# Side-chain replacements in a minibinder for glycine–tRNA ligase

An arginine on one of the target's helices met two binder aspartates at once in the starting complex, at a site otherwise rich in aromatic and aliphatic side chains. The target was the alpha subunit of glycine–tRNA ligase from Pseudomonadota, and the binder had 64 residues, arranged as two helices joined by a loop. Every structure and outcome here was computed, with nothing measured at the bench.

Target sequence: MTGEITYGLERLAMYIQGVDSVYDLVWSDGPLGKTTYGDVFHQNEVEQSTYNFEYADVDFLFTCFEQYEKEAQQLLALENPLPLPAYERILKAAHSFNLLDARKAISVTERQRYILRIRTLTKAVAEAYYASREALGFPMCNKEK

Starting binder: MEEDRYERLENRAFRMLKDEIWDIFLDFGTLSPDEADKEEFVDEIDQVLDNYFEMLEEEEEEEE

Modelled complex:
């Protein structure tokens, strides 16, 4: 399963169409024949790979990493930190790193520094998340001892 | 196929990182104070990060 689509309607469609995989669901059935969900998702993956290896702007990806890192740090530095939105920024930074690494745009030494930056921020989010749950009194355990 | 390998690297690794960390956050959010060990929580996060980066290295080795 590669999509972010929820399974509700797709699961029902699989039952109706009698298929065992969401990729075999009919997406469209037009004059040129049937197109499945697998056909559409595969084309998307081909186009994304083409962008990443042929057309992606390396300077843009480095800028994205730095801006996402900076924003995550700012959200964690708030008087009342927002660790879950900060983590979403860290995920976007990690994705930018992954594309840069796949392009060989990062040296071996720089690679280790980027990995450390991602790990440091993720640990900071985990600690901030823990602190926010602690401040709420861990709602499942307000019953005392 | 190389196209399938690229697809898995770019989308699968990112999705796995996101889903596994969110699952840890959600599971931890249900714990009691007696069950909520900060070091264990951080260690689980570290383990997911290790697996993520290890998976990226394994994909690179297969391309040799």
């Amino acid at each position: 399963m590669t999509g972010e689509i929820t399974y509700g309607l797709e699961r029902l469609a699989m039952y109706i169409q009698g298929v065992d995989s969401v990729y075999d669901l009919v997406w469209s059935d037009g004059p040129l024949g049937k197109t499945t969900y697998g056909d559409v998702f595969h084309q998307n993956e081909v186009e994304q790979s083409t962008y990443n290896f042929e057309y992606a702007d390396v300077d843009f990806l480095f800028t994205c990493f730095e801006q996402y890192e900076k924003e995550a740090q700012q959200l964690l530095a708030l008087e009342n930190p927002l660790p879950l939105p900060a983590y979403e920024r860290i995920l976007k930074a990690a994705h930018s790193f992954n594309l840069l690494d796949a392009r060989k745009a990062i040296s071996v030494t720089e690679r280790q520094r980027y990995i450390l930056r991602i790990r440091t921020l993720t640990k900071a989010v985990a600690e901030a998340y823990y602190a926010s749950r602690e401040a709420l009194g861990f709602p499942m355990c307000n019953k005392e001892k | 196929m190389e196209e399938d390998r690229y697809e898995r690297l770019e989308n699968r690794a990112f999705r796995m990182l996101k889903d596994e960390i969110w699952d840890i956050f959600l599971d931890f959010g249900t714990l009691s104070p007696d069950e909520a060990d900060k070091e264990e929580f951080v260690d689980e996060i570290d383990q997911v990060l290790d697996n993520y980066f290890e998976m990226l290295e394994e994909e690179e080795e297969e391309e040799e």

Each variant was built on and compared with the best design so far, called the template. All replacements were in the binder.

## 1. Ile21Phe

With Ile21Phe, predicted binding stayed about where it was. In the first helix, Ile21 had rested against the target's Tyr87. The phenylalanine variant could not be placed reliably, so its contacts offered no explanation. The starting design remained the template.

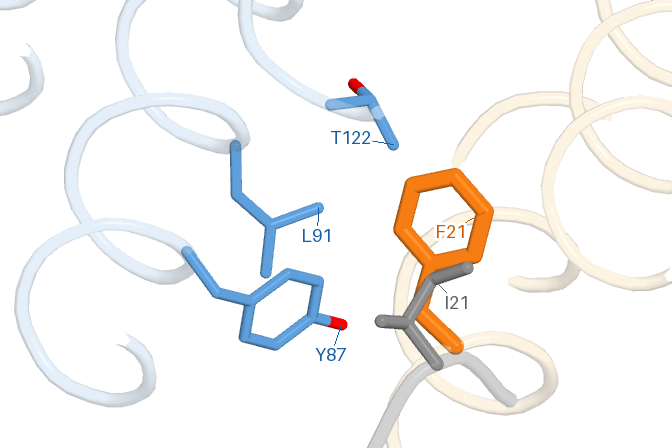
Ile21Phe with target Tyr87, Leu91 and Thr122, showing the old side chain in gray, the new one in orange and target residues in blue. These views use one predicted model apiece and draw its polar contacts as dashes; the description keeps to bonds found in a majority of the models.

## 2. Asp46Leu

When Asp46Leu was applied, the modelled interaction strengthened greatly. Asp46, in the second helix, had formed a salt bridge with target Arg119. Leucine instead lay against Arg119, Thr122 and Lys123, while binder Phe41 gained contact with target Tyr130. Arginine and lysine have long hydrocarbon stems, and covering these was probably worth more than a charge pair, especially with binder Asp50 also available to Arg119. This became the template.

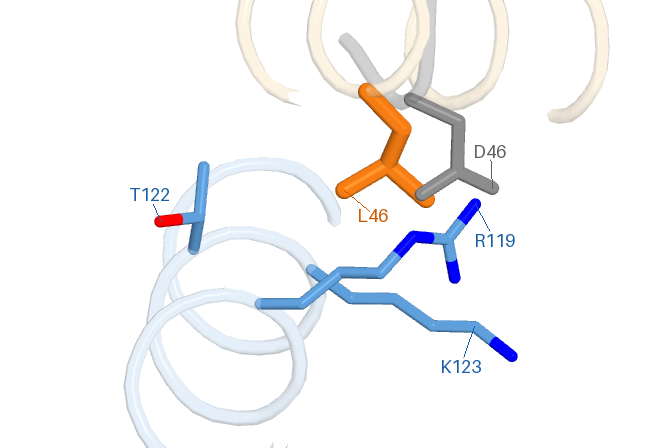
Asp46Leu beside target Arg119, Thr122 and Lys123.

## 3. Lys18Trp/Lys38Phe/Phe53Trp

The computed verdict on Lys18Trp/Lys38Phe/Phe53Trp was strongly detrimental. Lys18 had touched the target's Leu91 and Tyr87, Lys38 its Glu127 and Tyr130, and Phe53 a hydrophobic patch of Phe97, Ile115 and Ile118. The variant had no dependable binding pose. Bulkier rings at three occupied sites may have crowded the interface, but no single culprit could be identified. The template was kept.

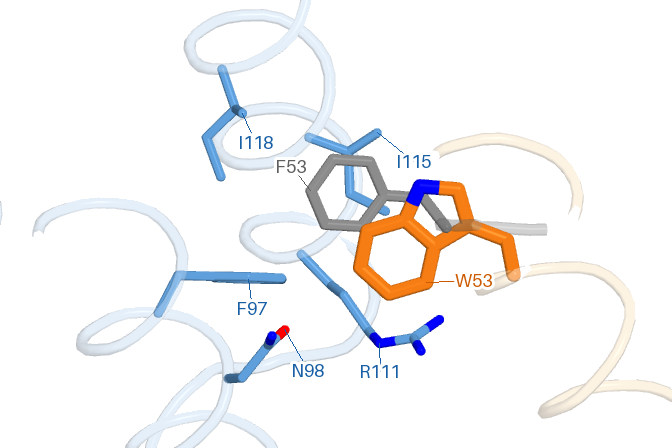
Phe53Trp among target Phe97, Asn98, Arg111, Ile115 and Ile118.

## 4. Pro33Ala

Pro33Ala was flagged as likely to leave affinity unchanged. Alanine touched target Phe138 just as the loop proline had, suggesting that a small nonpolar group sufficed without the rigid ring. A few contacts shifted elsewhere, and the replacement was not retained.

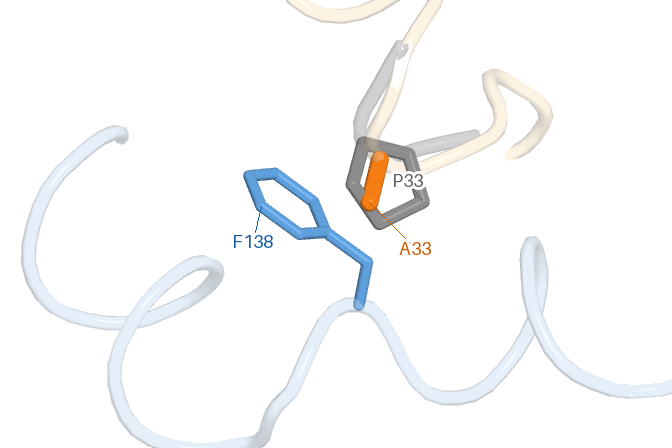
Pro33Ala next to target Phe138.

## 5. Glu7Trp/Ile45Met

As far as predicted binding went, Glu7Trp/Ile45Met was detrimental. Glu7 had only grazed target Ser49, whereas tryptophan spread over the target's Ser49, Asn52, Phe53 and Leu99. Met45 pressed on target Thr122 and Ala126, which isoleucine had merely brushed, and reached Tyr87. Binder Phe41, however, lost target Tyr130. More contact at the replaced positions did not mean a better design, and the pair was dropped.

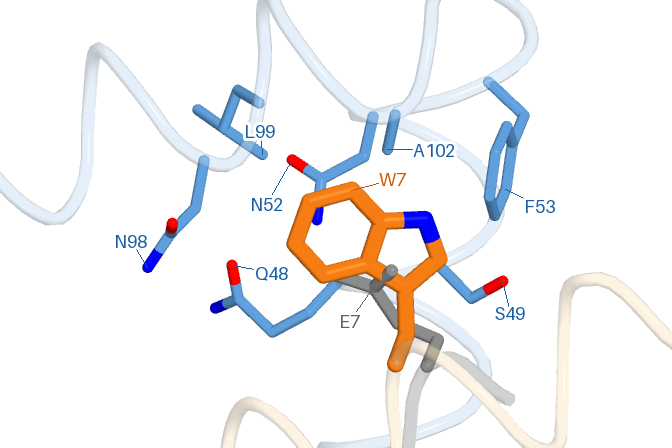
Glu7Trp with target Ser49, Asn52, Phe53, Leu99 and their neighbours.

## 6. Asp23Gly/Phe25Met/Pro33Ala

Relative to the template, Asp23Gly/Phe25Met/Pro33Ala left the modelled interaction neither stronger nor weaker. Position 23 had no lasting target contact either way, and Ala33 again met target Phe138. Met25 gave up target Leu84 but preserved the contact with Tyr87 and the backbone hydrogen bond with Tyr129. A flexible hydrophobic chain could apparently stand in for the ring. The template stood.

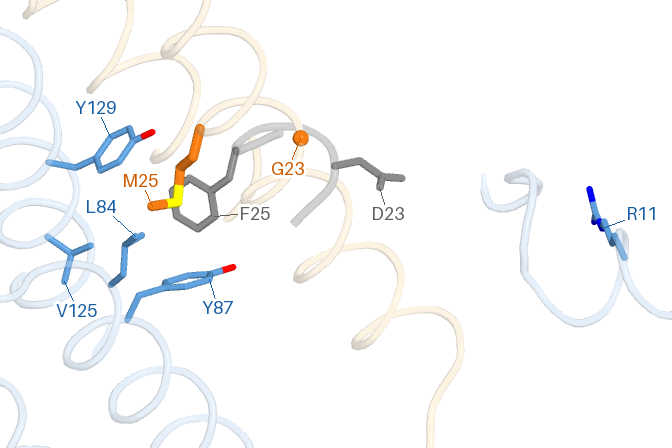
Phe25Met and Asp23Gly, with target residues including Leu84, Tyr87 and Tyr129.

## 7. Glu7Trp/Glu10Arg/Leu31Lys

With Glu7Trp/Glu10Arg/Leu31Lys, predicted binding went up. Trp7 covered the same target patch as in variant 5, plus Ala102. Glu10 had hardly reached target Asn98, but arginine hydrogen-bonded to it, touched Ala102 and formed a salt bridge with Asp101. In the loop, Lys31 gave up leucine's faint contact with target Phe138.

Putting a positive charge in place of a negative one near Asp101 was a plausible source of the gain, though no replacement was isolated. All three entered the template.

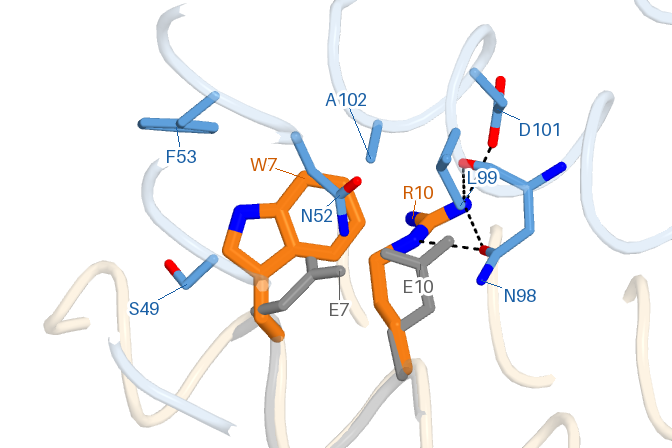
Glu7Trp and Glu10Arg facing target residues including Phe53, Asn98, Asp101 and Ala102.

## 8. Ile21Leu/Phe28Leu/Asp37Asn

Once Ile21Leu/Phe28Leu/Asp37Asn was applied, contact with the target was predicted to strengthen. Leu21 stayed on target Tyr87. Leu28 kept the target's Tyr129 and Tyr130 but exchanged Arg133 for Phe138. Asn37 made a backbone hydrogen bond with Tyr130, which aspartate had only skimmed, and binder Lys38 gained one too. The loop and its flanks may have settled better around this tyrosine. The three were carried forward together.

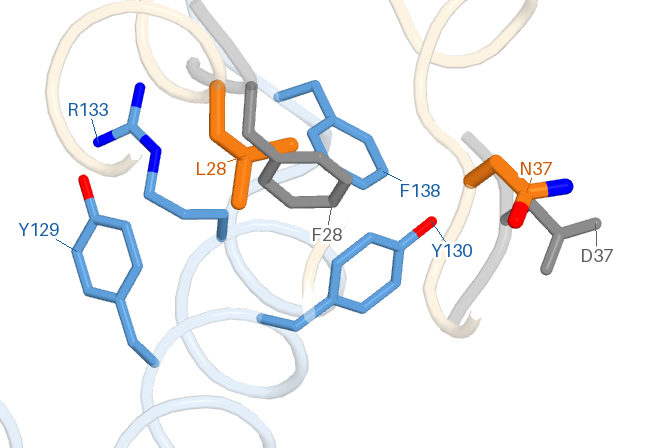
Phe28Leu and Asp37Asn around target Tyr129, Tyr130, Arg133 and Phe138.

## 9. Asp23Ala/Pro33Ala/Leu49Val

For Asp23Ala/Pro33Ala/Leu49Val, the computed effect was inconsequential. Position 23 still had no stable partner, and Ala33 kept target Phe138. In the second helix, the shorter Val49 lost target Ile118 but held Arg119 and Thr122, which apparently sufficed in this combination. None was adopted.

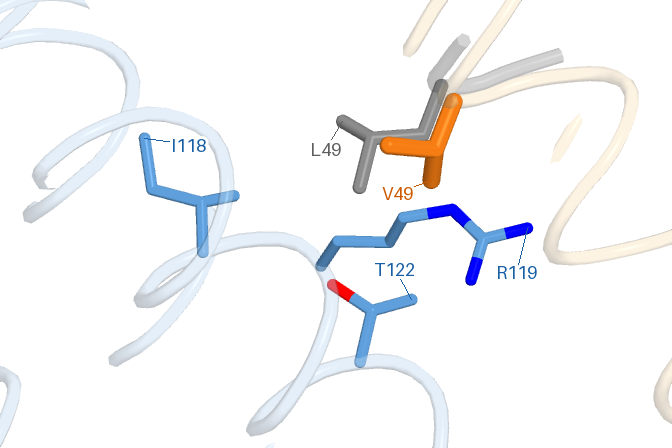
Leu49Val opposite target Ile118, Arg119 and Thr122.

## 10. Glu3Pro/Lys31Val/Glu57Ala

Glu3Pro/Lys31Val/Glu57Ala registered as making little difference to expected affinity. Pro3 touched target Phe53, as glutamate had. Position 31 stayed at the fringe of the target's Phe138, now also brushing Cys141, and position 57 stayed marginal to Arg111. These edge contacts changed little, and the template was unaltered.

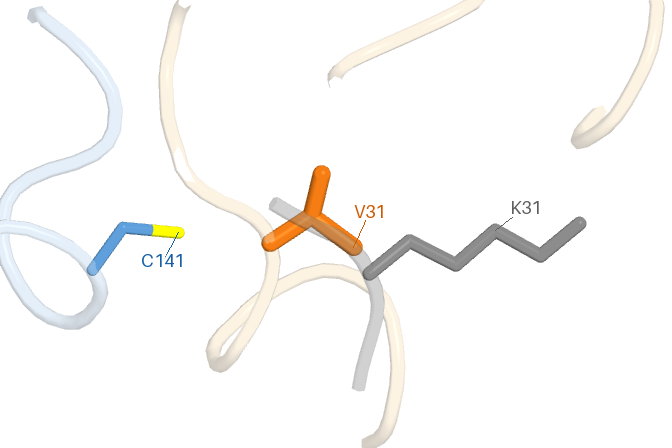
Lys31Val near target Cys141.

## 11. Trp22Glu

For modelled binding, Trp22Glu was neutral. The first-helix tryptophan had lain against target Leu84 and Tyr87, while glutamate scarcely reached Tyr87. Losing so large a ring without penalty suggested that its contacts contributed little. The template kept Trp22.

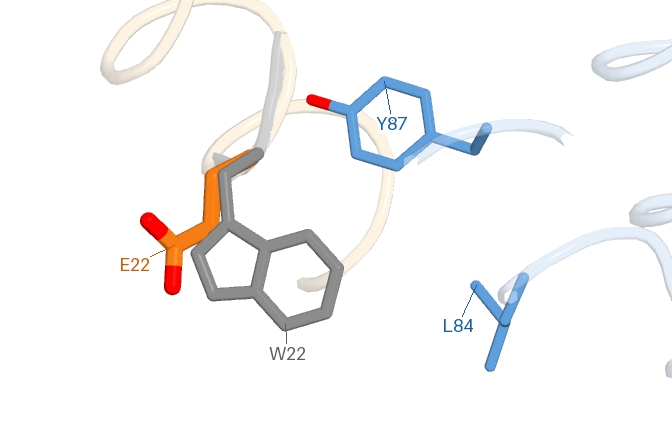
Trp22Glu beside target Leu84 and Tyr87.

## 12. Phe14Trp/Glu60Lys

Compared with the template, Phe14Trp/Glu60Lys gave about the same predicted interaction. Trp14 added target Leu91 to phenylalanine's contacts with Ala94 and His95. Glu60 had paired with target Lys104 while sitting near the like-charged Asp101, and lysine paired with Asp101 instead. Binder Arg10 gained contacts, while Trp7 lost target Asn52 and Leu99 and picked up Glu54. These exchanges may have cancelled, and neither replacement was kept.

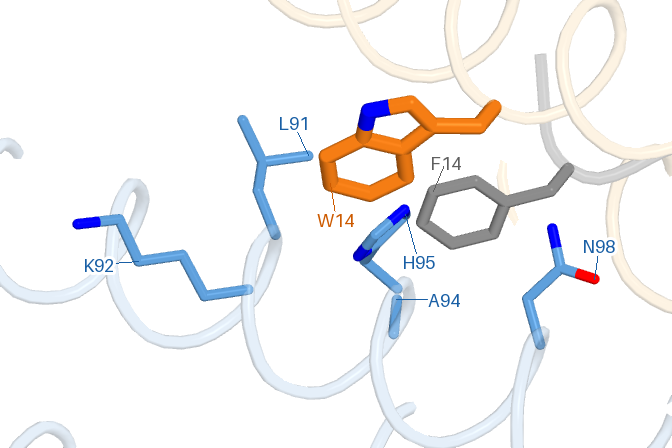
Phe14Trp with target Leu91, Lys92, Ala94, His95 and Asn98.

## 13. Lys38Ile/Tyr52Arg

With Lys38Ile/Tyr52Arg, predicted binding fell sharply. Ile38 held on to target Tyr130 but lost lysine's contact with Glu127, and nearby binder Val42 lost the target's Ala126 and Glu127. Tyr52 had lightly touched target Asn98, whereas arginine found no steady partner.

A long, positive side chain plausibly suited the acidic Glu127. Both variants that removed Lys38 fared much worse, although each carried other replacements. The template was retained.

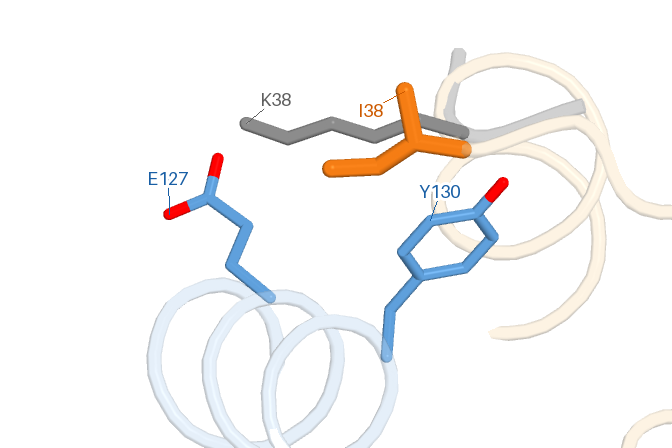
Lys38Ile against target Glu127 and Tyr130.

## 14. Leu46Tyr

On applying Leu46Tyr, the modelled interaction weakened. Tyrosine kept the target's Arg119 and Lys123 but lost Thr122, and binder Val42 again came away from Ala126 and Glu127. Of the three residues tried here, only leucine engaged Thr122, suggesting that the spot suited a compact aliphatic group better than a short acid or a broad ring. Leu46 stayed.

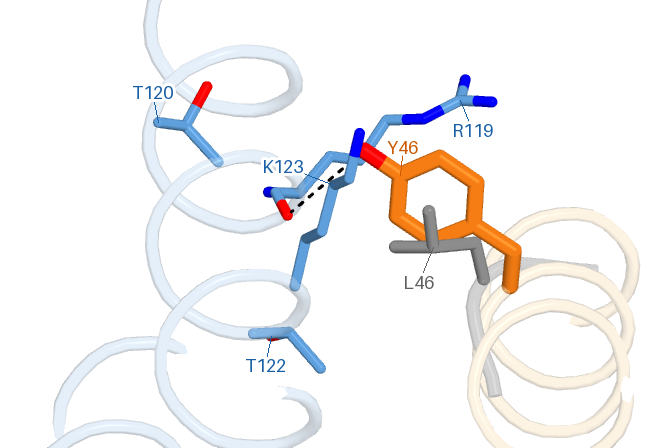
Leu46Tyr with target Arg119, Thr120, Thr122 and Lys123.

## 15. Ala36Phe/Leu56Thr

The prediction for Ala36Phe/Leu56Thr came out detrimental. Ala36 had nestled against target Tyr130 and Phe138. Phenylalanine only grazed Tyr130, and binder Asn37 lost its backbone hydrogen bond there. Thr56 traded several faint leucine contacts for a hydrogen bond to target Arg111. The ring may have been too large for the loop's close approach, though the two effects were not separated. Both were discarded.

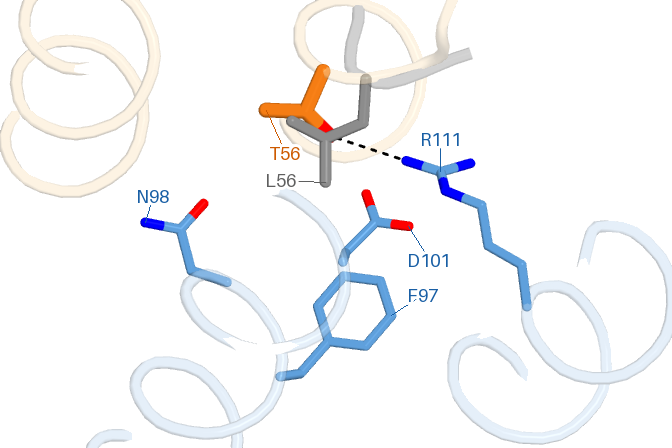
Leu56Thr near target Phe97, Asn98, Asp101 and Arg111.

## 16. Glu3Arg/Trp22Glu

Glu3Arg/Trp22Glu was flagged for a predicted gain in affinity. Arg3 lost glutamate's contact with target Phe53 and formed no stable replacement, while Glu22 again barely reached Tyr87. Binder Arg10 gained target Phe53 and a backbone hydrogen bond with Asn98. Trp7 picked up target Glu54 but left Asn52, Leu99 and Ala102.

Trp22Glu alone had been neutral on this template, which pointed to Arg3 or to the combination. Similar shifts had brought no benefit in variant 12, so the contacts did not explain the gain. Both replacements were kept.

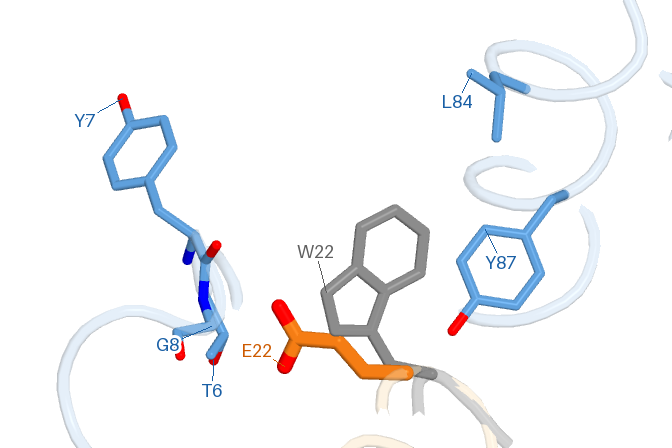
Trp22Glu with target Thr6, Tyr7, Gly8, Leu84 and Tyr87.

## The resulting design

Variant 16 was the best overall, with a confidently modelled interface and far better predicted binding than the start. It carried Glu3Arg/Glu7Trp/Glu10Arg/Ile21Leu/Trp22Glu/Phe28Leu/Leu31Lys/Asp37Asn/Asp46Leu.

Final binder: MERDRYWRLRNRAFRMLKDELEDIFLDLGTKSPDEANKEEFVDEILQVLDNYFEMLEEEEEEEE

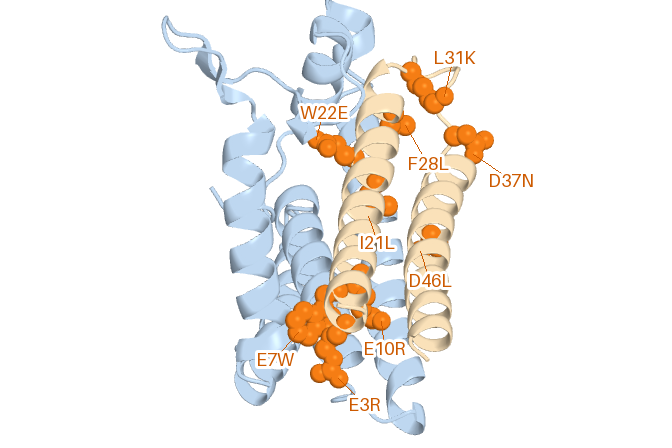
The whole final complex, with the target in pale blue, the binder in pale orange and side chains that differ from the start as orange spheres.

## What this target wants

The predictions most clearly favored leucine at binder position 46, covering target Thr122 and the stems of Arg119 and Lys123, with Asp50 supplying the salt bridge. Further along the second helix, Leu49 and Phe53 provided hydrophobic cover for the target's Phe97, Ile115 and Ile118.

Around target Tyr130, they favored a closely fitting loop and flanks: aliphatic Leu28, small Ala36, neutral Asn37, aromatic Phe41, and Lys38 reaching toward Glu127. On the first helix, the favored designs placed Trp7 on target Phe53 and positive Arg10 at Asn98 and Asp101. Hydrophobic side chains at 14, 17, 21 and 25 lined the surface formed by target Tyr87, Leu91, His95 and Tyr129. Most of these preferences came from grouped replacements or unchanged contacts and were less certain. Positions 22, 23 and 33 tolerated the changes tried.

The predictions argued against aspartate or tyrosine at 46. More tentatively, they disfavored hydrophobic substitutes for Lys38, a large ring at 36, methionine at 45, and several bulky aromatics added at once to sites already in contact.